# Shaping a minibinder against Mini-ribonuclease 3

The target is Mini-ribonuclease 3 from Eubacteriales.

Target sequence: MEKLNPREINTTALAFLGDAVYEIYARKYVMDSGQQNADRLHKAAIKYVCAAGQAKAVKSLMADFLSEEEVGLIKRARNRKTASKARSADAVTYKLATAFEALMGFLYLDGQSQRLEEVVLEALKRIEE

Starting binder: GSSSEEQEEIDREILEVFAKKAEELLEAFEESDGEDYDEEEKEDIKEALKLAKYLRERFAERN

Modelled complex:
């Protein structure tokens, strides 16, 4: 079986994987920060994993933290056609969140585990700002 | 992660969540017989299911 090249996988599919990837990494880092109570852990994680949080993170990261390849992926994923949707604030937020998840899936599938951790940690920080 | 054991646990958890999401997607697609989805949505579903199969095979225990 040939190794998959994540650069050839459509960004929606990457985002579907990235949703799972980011959920696990974000949960892990919230736990490492001292949240051991299951209810408080869940509530703390919501702000990081919700669409608004992800959109905030990717906008901030694009400015000064992402490589050219990573920014290119974000732009490609963000600009993917929306079949029936007019441009609204909620639609922009979901497109950005989906693009952030596509980046998570891309880094994971490409085997860039160290870079993935760096981006997740910085995303959590940017969401708090 | 700092260790291969920690990374293996992370991978296992990701595969579990992703596999569950893929099963839900496949069930919804099969229940509609694909008729509720436009061509772009069908292609996205197919690609997501391929990724789930690939990762399951790639990271499945074979020791």
């Amino acid at each position: 079986m040939e190794k998959l090249n994540p650069r050839e996988i459509n960004t929606t599919a990457l985002a579907f994987l990235g949703d799972a990837v980011y959920e696990i990494y974000a949960r892990k880092y919230v736990m490492d920060s001292g949240q051991q109570n299951a209810d408080r852990l869940h509530k703390a994680a919501i702000k990081y994993v919700c669409a608004a949080g992800q959109a905030k993170a990717v906008k901030s990261l694009m400015a000064d933290f992402l490589s050219e390849e990573e920014v290119g992926l974000i732009k490609r994923a963000r600009n993917r056609k929306t079949a029936s949707k007019a441009r609204s604030a909620d639609a922009v937020t979901y497109k950005l969140a989906t693009a952030f998840e596509a980046l998570m899936g891309f880094l994971y599938l490409d085997g860039q585990s160290q870079r993935l951790e760096e981006v997740v940690l910085e995303a959590l920080k940017r969401i708090e700002e | 992660g700092s260790s291969s054991e920690e990374q293996e646990e992370i991978d296992r958890e990701i595969l579990e969540v992703f596999a569950k999401k893929a099963e839900e997607l496949l069930e919804a697609f099969e229940e509609s017989d694909g008729e509720d989805y436009d061509e772009e949505e069908k292609e996205d579903i197919k690609e997501a299911l391929k990724l789930a199969k690939y990762l399951r095979e790639r990271f499945a225990e074979r020791n």

All structures and binding outcomes here are computed predictions, with no experiment behind them.

## The two helices around target Phe16

Trial 1 makes Val17Thr/Lys21Arg in the binder's first helix. Val17 rests against target Ala20 and Ile24, while Lys21 contacts target Phe16 and Ala20 and forms a salt bridge with Asp19. Predicted affinity is essentially unchanged, so the starting design remains the incumbent, the design on which the next trial builds. Arg21 adds a salt bridge to target Glu23 but leaves Ala20, and Thr17 loses target Ile24. The gain and losses may cancel.

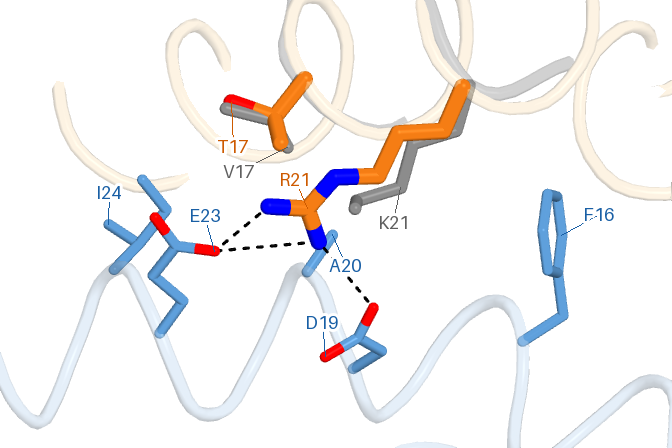
Val17Thr/Lys21Arg, with old side chains in gray, new ones in orange, and target Phe16, Asp19, Ala20, Glu23 and Ile24 in blue. In every panel, a dashed line is a polar contact in that particular model; a bond that most other predictions lack is treated as absent in the text.

Trial 2 makes Asp44Asn/Ala48Ile in the second helix. Asp44 touches target Thr12 and pairs with Arg80, and Ala48 lies against target Phe16. Predicted affinity rises, and both substitutions enter the incumbent. Asn44 hydrogen-bonds to target Asn10 and Arg80 while keeping Thr12, and Ile48 covers target Ala13 as well as Phe16. The bridging amide, the fuller hydrophobic packing or both could be responsible.

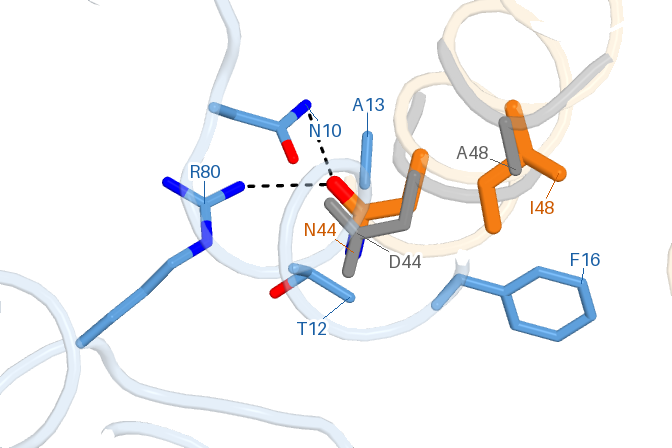
Asp44Asn/Ala48Ile beside target Asn10, Thr12, Ala13, Phe16 and Arg80.

## Along the target's N-terminal segment

Trial 3 introduces Lys50Arg/Glu57Gln farther along helix 2. Lys50 has no steady partner, and Glu57 contacts target Met1. The design is predicted to bind more tightly and becomes the incumbent. Arg50 only grazes target Leu4, and Gln57 stays on target Met1, which explains little. The benefit may be indirect, since binder Glu47 now meets target Ile9 and hydrogen-bonds to Asn10, including its backbone.

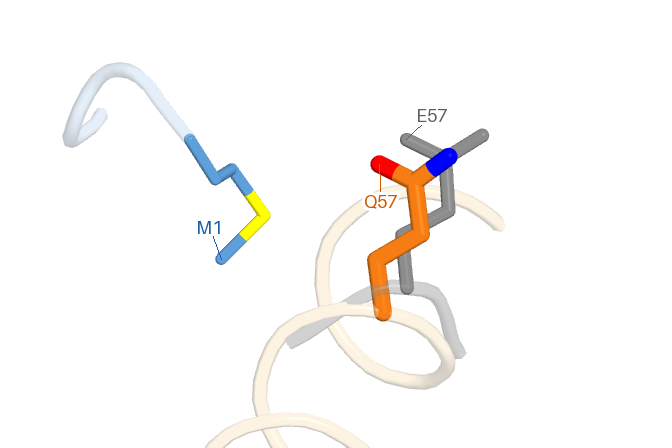
Glu57Gln next to target Met1.

Trial 4 combines Ala22Arg/Glu47Phe. Ala22, in helix 1, brushes target Phe16; Glu47 lies against target Ile9 and Ala13 while bonding to Asn10. Predicted affinity falls sharply. Arg22 is as marginal as the alanine, and Phe47 keeps the packing, but its ring cannot supply the hydrogen bonds, a likely cost. Binder Tyr54 also loses its bond to the backbone of target Leu4.

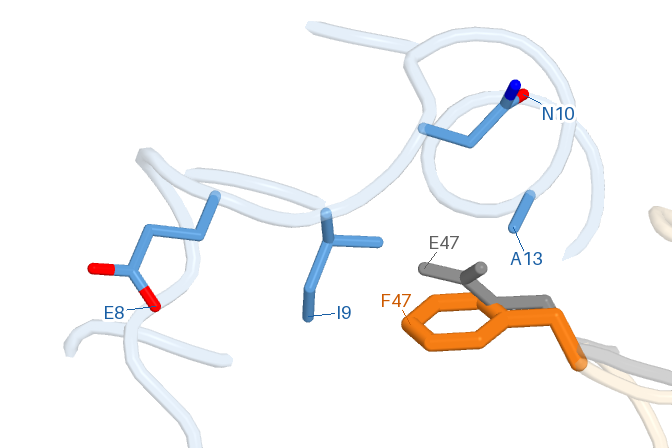
Glu47Phe with target Glu8, Ile9, Asn10 and Ala13.

Trial 5 changes both helices with Phe18Val/Leu51Tyr. Phe18 sits against target Phe16 and Leu17, and Leu51 against target Ile9 and Ala13. Predicted binding is much weaker. Val18 hardly reaches the target, Tyr51 lies against target Lys3, Leu4 and Leu109 instead, and binder Glu47 loses its backbone bond to target Asn10. Too little bulk at one site and too much at the other may shift the binder.

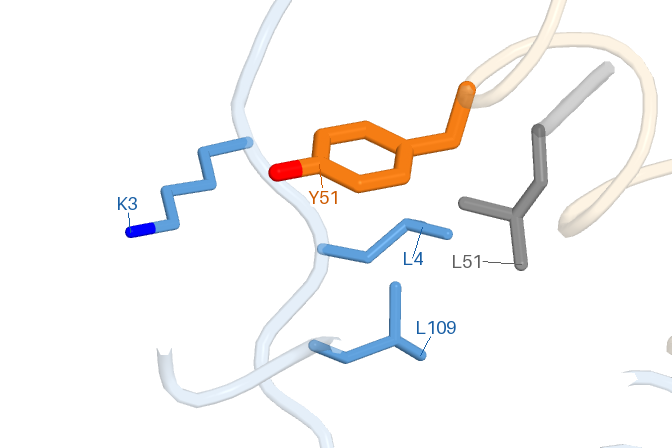
Leu51Tyr near target Lys3, Leu4 and Leu109, with the old binder overlaid on the new pose.

## The hydrophobic center and its polar flanks

Trial 6 makes Glu6Tyr/Phe18Ala in helix 1. Glu6 forms a salt bridge with target Lys28, though near the like-charged Asp32, and Phe18 covers target Phe16 and Leu17. The variant underperforms in silico. Tyr6 finds no stable contact, Ala18 only skims the surface, and binder Leu25 comes off target Phe16. Both the missing charge pair and the thinner packing could contribute.

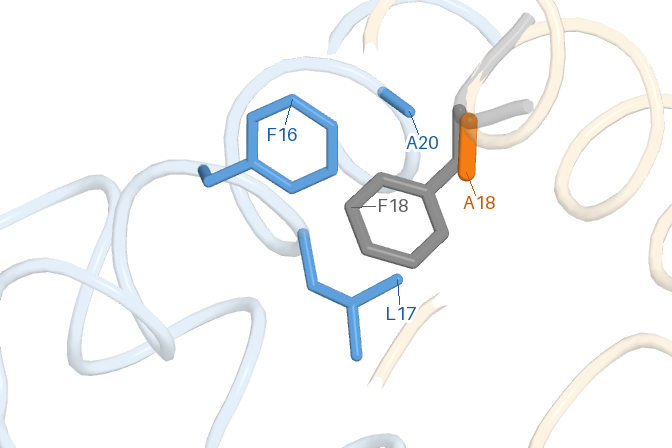
Phe18Ala opposite target Phe16, Leu17 and Ala20.

In trial 7, Glu40Val/Ile48Leu replaces a helix 2 salt bridge to target Arg80 and the isoleucine on target Ala13 and Phe16. Predicted affinity falls steeply. Val40 is only fleetingly near target Arg80 and Lys81, Leu48 retains just target Phe16, and binder Glu47 loses its bonds to target Asn10. Leucine's different branching may fit poorly, but its effect cannot be separated from the lost charge.

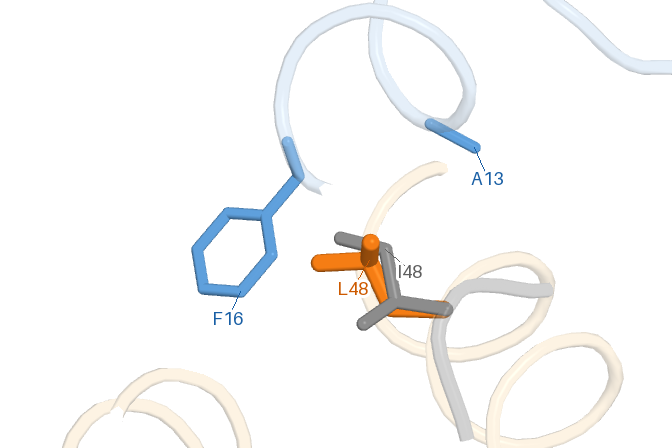
Ile48Leu against target Ala13 and Phe16.

Trial 8 tests Glu6Trp/Asp11Trp early in helix 1, where Glu6 pairs with target Lys28 and Asp11 hydrogen-bonds to target Tyr108. This design is predicted to bind far more weakly. Trp6 merely brushes target Glu117, and Trp11 touches target Tyr108 without the bond. Binder Gln7 also loses its bond to target Tyr25. Large rings seem a poor exchange for these polar interactions.

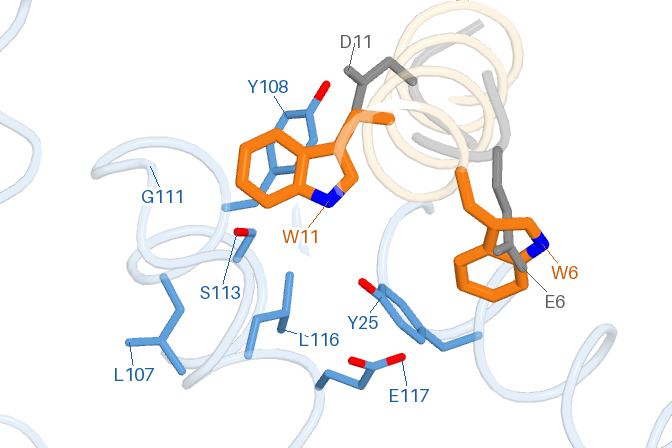
Glu6Trp/Asp11Trp among target residues including Tyr25, Tyr108 and Glu117.

Trial 9 places Glu41Phe/Ile48Phe on helix 2. Glu41 has no lasting contact, whereas Ile48 spans target Ala13 and Phe16. The pair underperforms by a wide margin in silico. Phe41 remains unengaged and Phe48 keeps the same neighbors, so the local contacts offer no explanation. A ring at 48 might displace the helix, since binder Glu47 and Tyr54 lose their bonds to target Asn10 and Leu4.

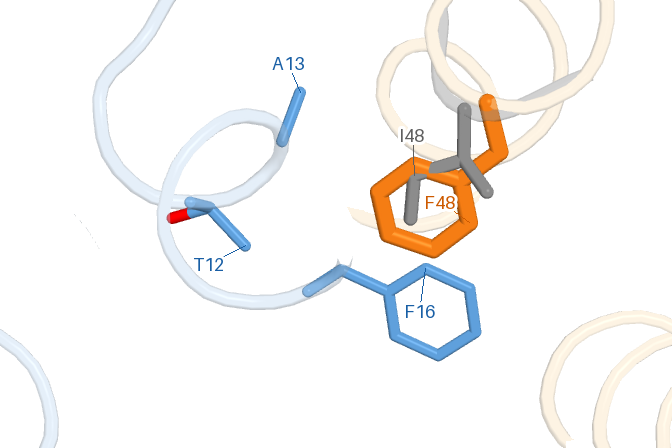
Ile48Phe with target Thr12, Ala13 and Phe16.

## Helix 2 from target Arg80 to Met1

Trial 10 makes Asn44His/Glu61Tyr. Asn44 links target Asn10 and Arg80 beside Thr12, and Glu61 touches target Met1. Predicted binding is weaker. His44 still bonds to target Arg80 but only rests against Asn10 and Thr12, while Tyr61 scarcely meets target Met1. Histidine may lack the geometry for the amide's bridge, though binder Tyr54 also loses contacts.

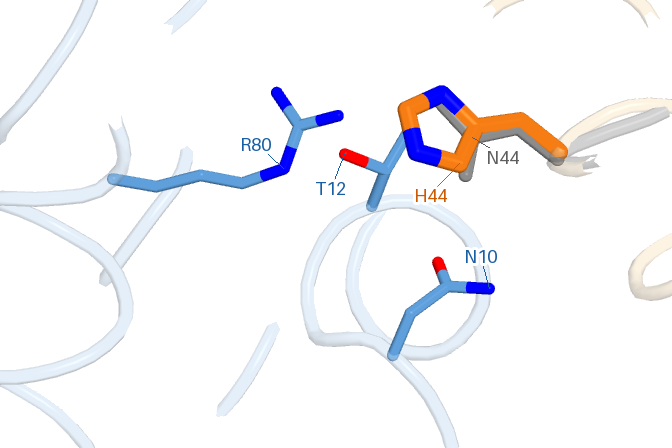
Asn44His beside target Asn10, Thr12 and Arg80.

Trial 11, Leu51Arg/Glu61Val, alters the leucine on target Ile9 and Ala13 and the glutamate on target Met1. A large fall in predicted affinity follows. Arg51 contacts target Leu4 and Ile9 but not Ala13, and Val61 has no steady partner. Binder Glu47 and Tyr54 both lose bonds to the target backbone, suggesting that a long, charged side chain disturbs this nonpolar site.

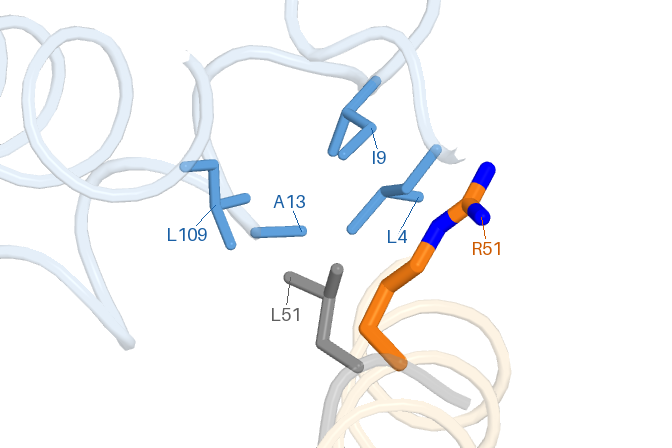
Leu51Arg among target Leu4, Ile9, Ala13 and Leu109.

Trial 12 shortens side chains at both ends with Glu6Asp/Arg58Val. Glu6 pairs with target Lys28; Arg58 lies along target Met1 and hydrogen-bonds to the backbone of Leu109. The variant is predicted to bind more weakly. Asp6 keeps the charge but loses the contact, Val58 only grazes target Met1, and binder Glu47 releases target Asn10. Reach may matter at either position.

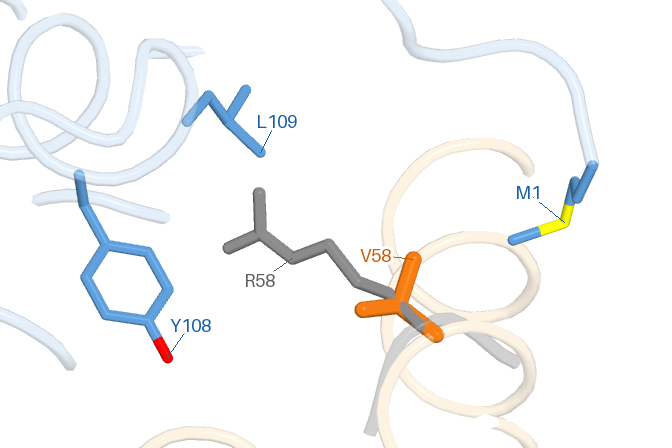
Arg58Val near target Met1, Tyr108 and Leu109.

Trial 13 brings Leu25His/Asn44Gln. Leu25, in helix 1, contacts target Phe16, and Asn44 bonds to target Asn10 and Arg80. Predicted binding is far weaker. His25 still meets target Phe16, but Gln44 keeps only its contact with target Thr12. The extra methylene probably misplaces the amide, and the more polar histidine may add to the cost.

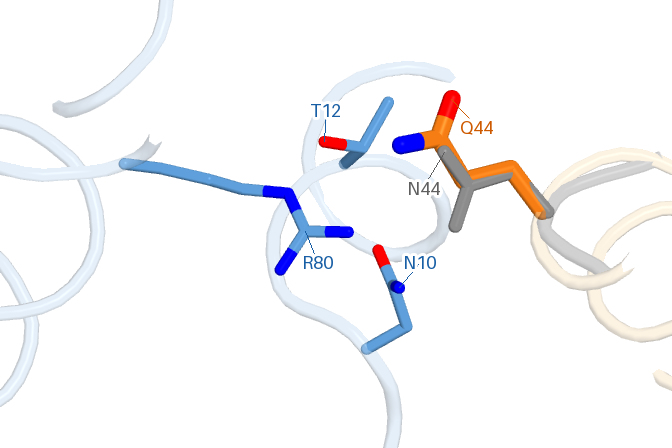
Asn44Gln with target Asn10, Thr12 and Arg80.

Trial 14 makes Leu51Tyr/Glu61Met, where Leu51 touches target Ile9 and Ala13 and Glu61 touches target Met1. The design greatly underperforms in silico. Tyr51 keeps the leucine's partners and adds target Leu4, while Met61 makes no lasting contact. Nearby, binder Glu47 loses target Ile9, Ala13 and the backbone bond to Asn10. As in trial 5, tyrosine may be crowding its neighbor.

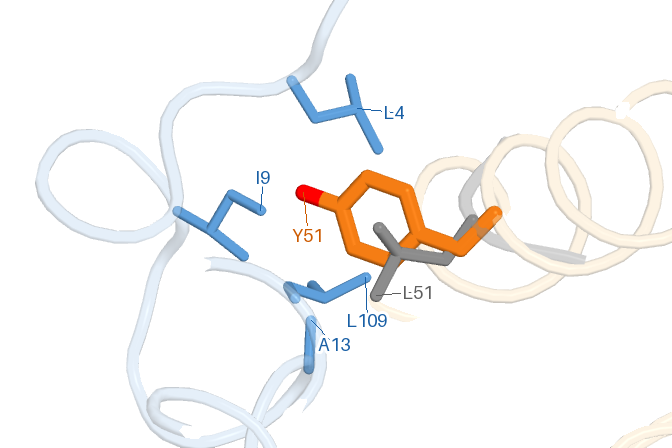
Leu51Tyr among target Leu4, Ile9, Ala13 and Leu109.

## The target helix from Ala13 to Tyr25

Trial 15 introduces Phe18Ile/Leu55Trp. Phe18 covers target Phe16 and Leu17, and Leu55 meets that same Leu17 from helix 2. Predicted affinity falls a long way. Ile18 holds only target Leu17, Trp55 contacts target Tyr108 instead, and binder Leu25 loses target Phe16. Poorer coverage of this hydrophobic patch is a plausible cause.

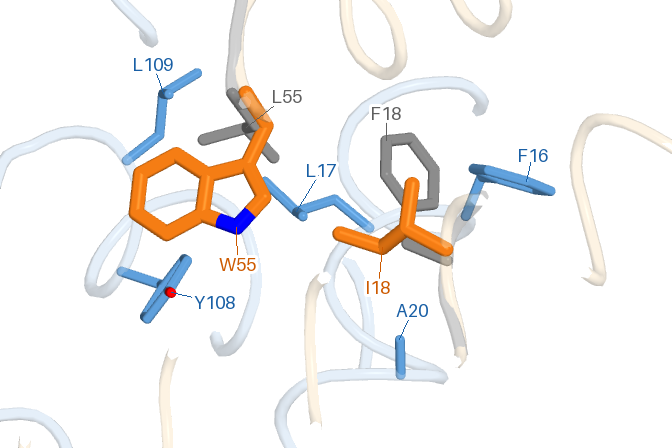
Phe18Ile/Leu55Trp with target Phe16, Leu17, Ala20, Tyr108 and Leu109.

Trial 16 makes Phe18Leu/Ala22Leu, replacing the ring on target Phe16 and Leu17 and the alanine at the edge of target Phe16. Predicted affinity holds about level, and the incumbent stays. Leu18 preserves both of the ring's contacts, while Leu22 remains peripheral. Position 18 apparently need not be aromatic, provided its side chain reaches both target residues.

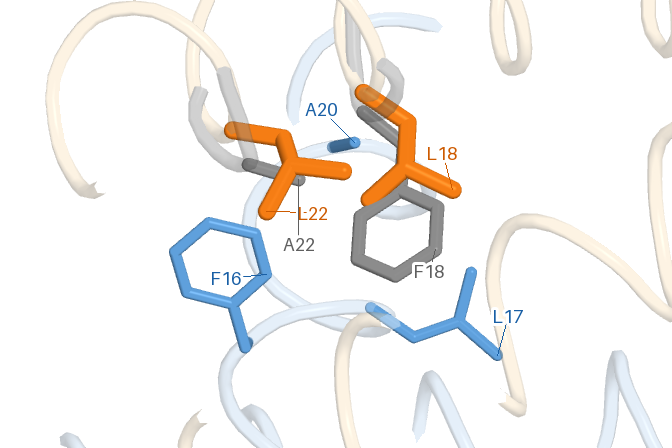
Phe18Leu/Ala22Leu opposite target Phe16, Leu17 and Ala20.

Trial 17 pairs Glu13Gly/Glu40Gln. Glu13, in helix 1, leans on target Ile24, and Glu40 forms a salt bridge with target Arg80. Weaker binding is predicted. Gly13 hardly touches target Ile24, Gln40 only brushes target Asn10 and Arg80, and binder Gln7 and Ile14 lose target Tyr25. Glycine may loosen the helix, and a neutral amide cannot replace the charge pair.

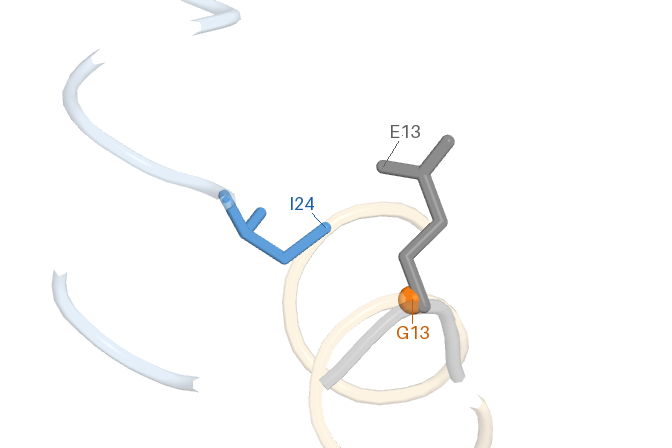
Glu13Gly next to target Ile24.

Trial 18 makes Phe18Gly/Ile48Ser. Both old residues contact target Phe16, with Phe18 also on target Leu17 and Ile48 on target Ala13. The design is predicted to bind much more weakly. Gly18 makes only glancing contact, and although Ser48 keeps the same neighbors, binder Asn44 loses its bond to target Asn10. Removing so much hydrophobic surface is the likely cause.

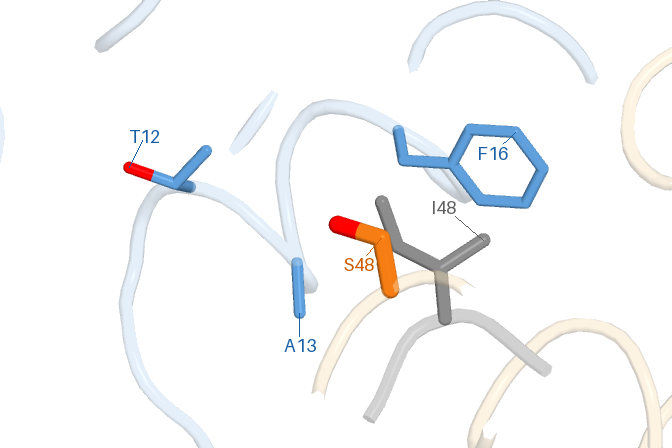
Ile48Ser beside target Thr12, Ala13 and Phe16.

## The whole interface

The best design is the incumbent from trial 3, carrying Asp44Asn/Ala48Ile/Lys50Arg/Glu57Gln. Its modelled interface is confident, and its predicted binding is far stronger than that of the starting design.

Final binder: GSSSEEQEEIDREILEVFAKKAEELLEAFEESDGEDYDEEEKENIKEILRLAKYLRQRFAERN

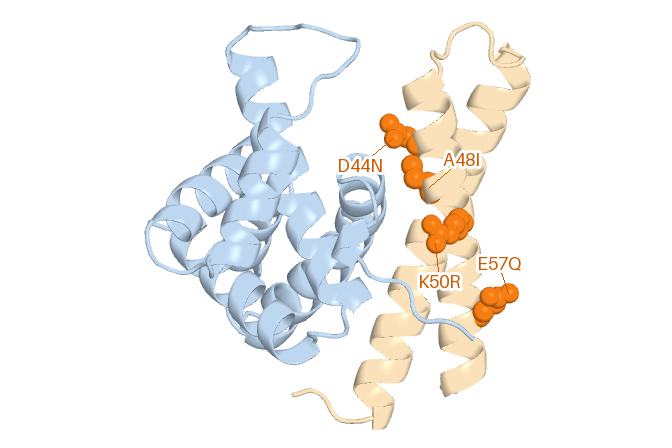
The final complex, with the target in pale blue, the binder in pale orange and side chains that differ from the start as orange spheres.

The predictions favor a closely fitted hydrophobic center over target Ile9, Ala13, Phe16 and Leu17. On the binder, that means phenylalanine or leucine at 18, isoleucine at 48 and leucines at 25, 51 and 55. Binder Ile10 and Ile14, never varied, extend the packing toward target Tyr25.

Around this center, they favor polar side chains of matching length. Binder Asn44 and Glu47 both hydrogen-bond to target Asn10, and many designs with weaker predicted binding lose part of that network. Binder Glu6 and Glu40 pair with target Lys28 and Arg80, binder Asp11 bonds to target Tyr108, and binder Tyr54 and Arg58 hold the target backbone at Leu4 and Leu109.

Because substitutions always come in pairs here, each single-position preference is an inference. With that caution, the predictions argue against small or beta-branched residues at binder position 18, tyrosine or arginine at 51, and exchanging hydrogen bonds or salt bridges for nonpolar bulk. Even conservative changes deserve care, since Glu6Asp, Asn44Gln and Ile48Leu all appear in designs that underperform in silico.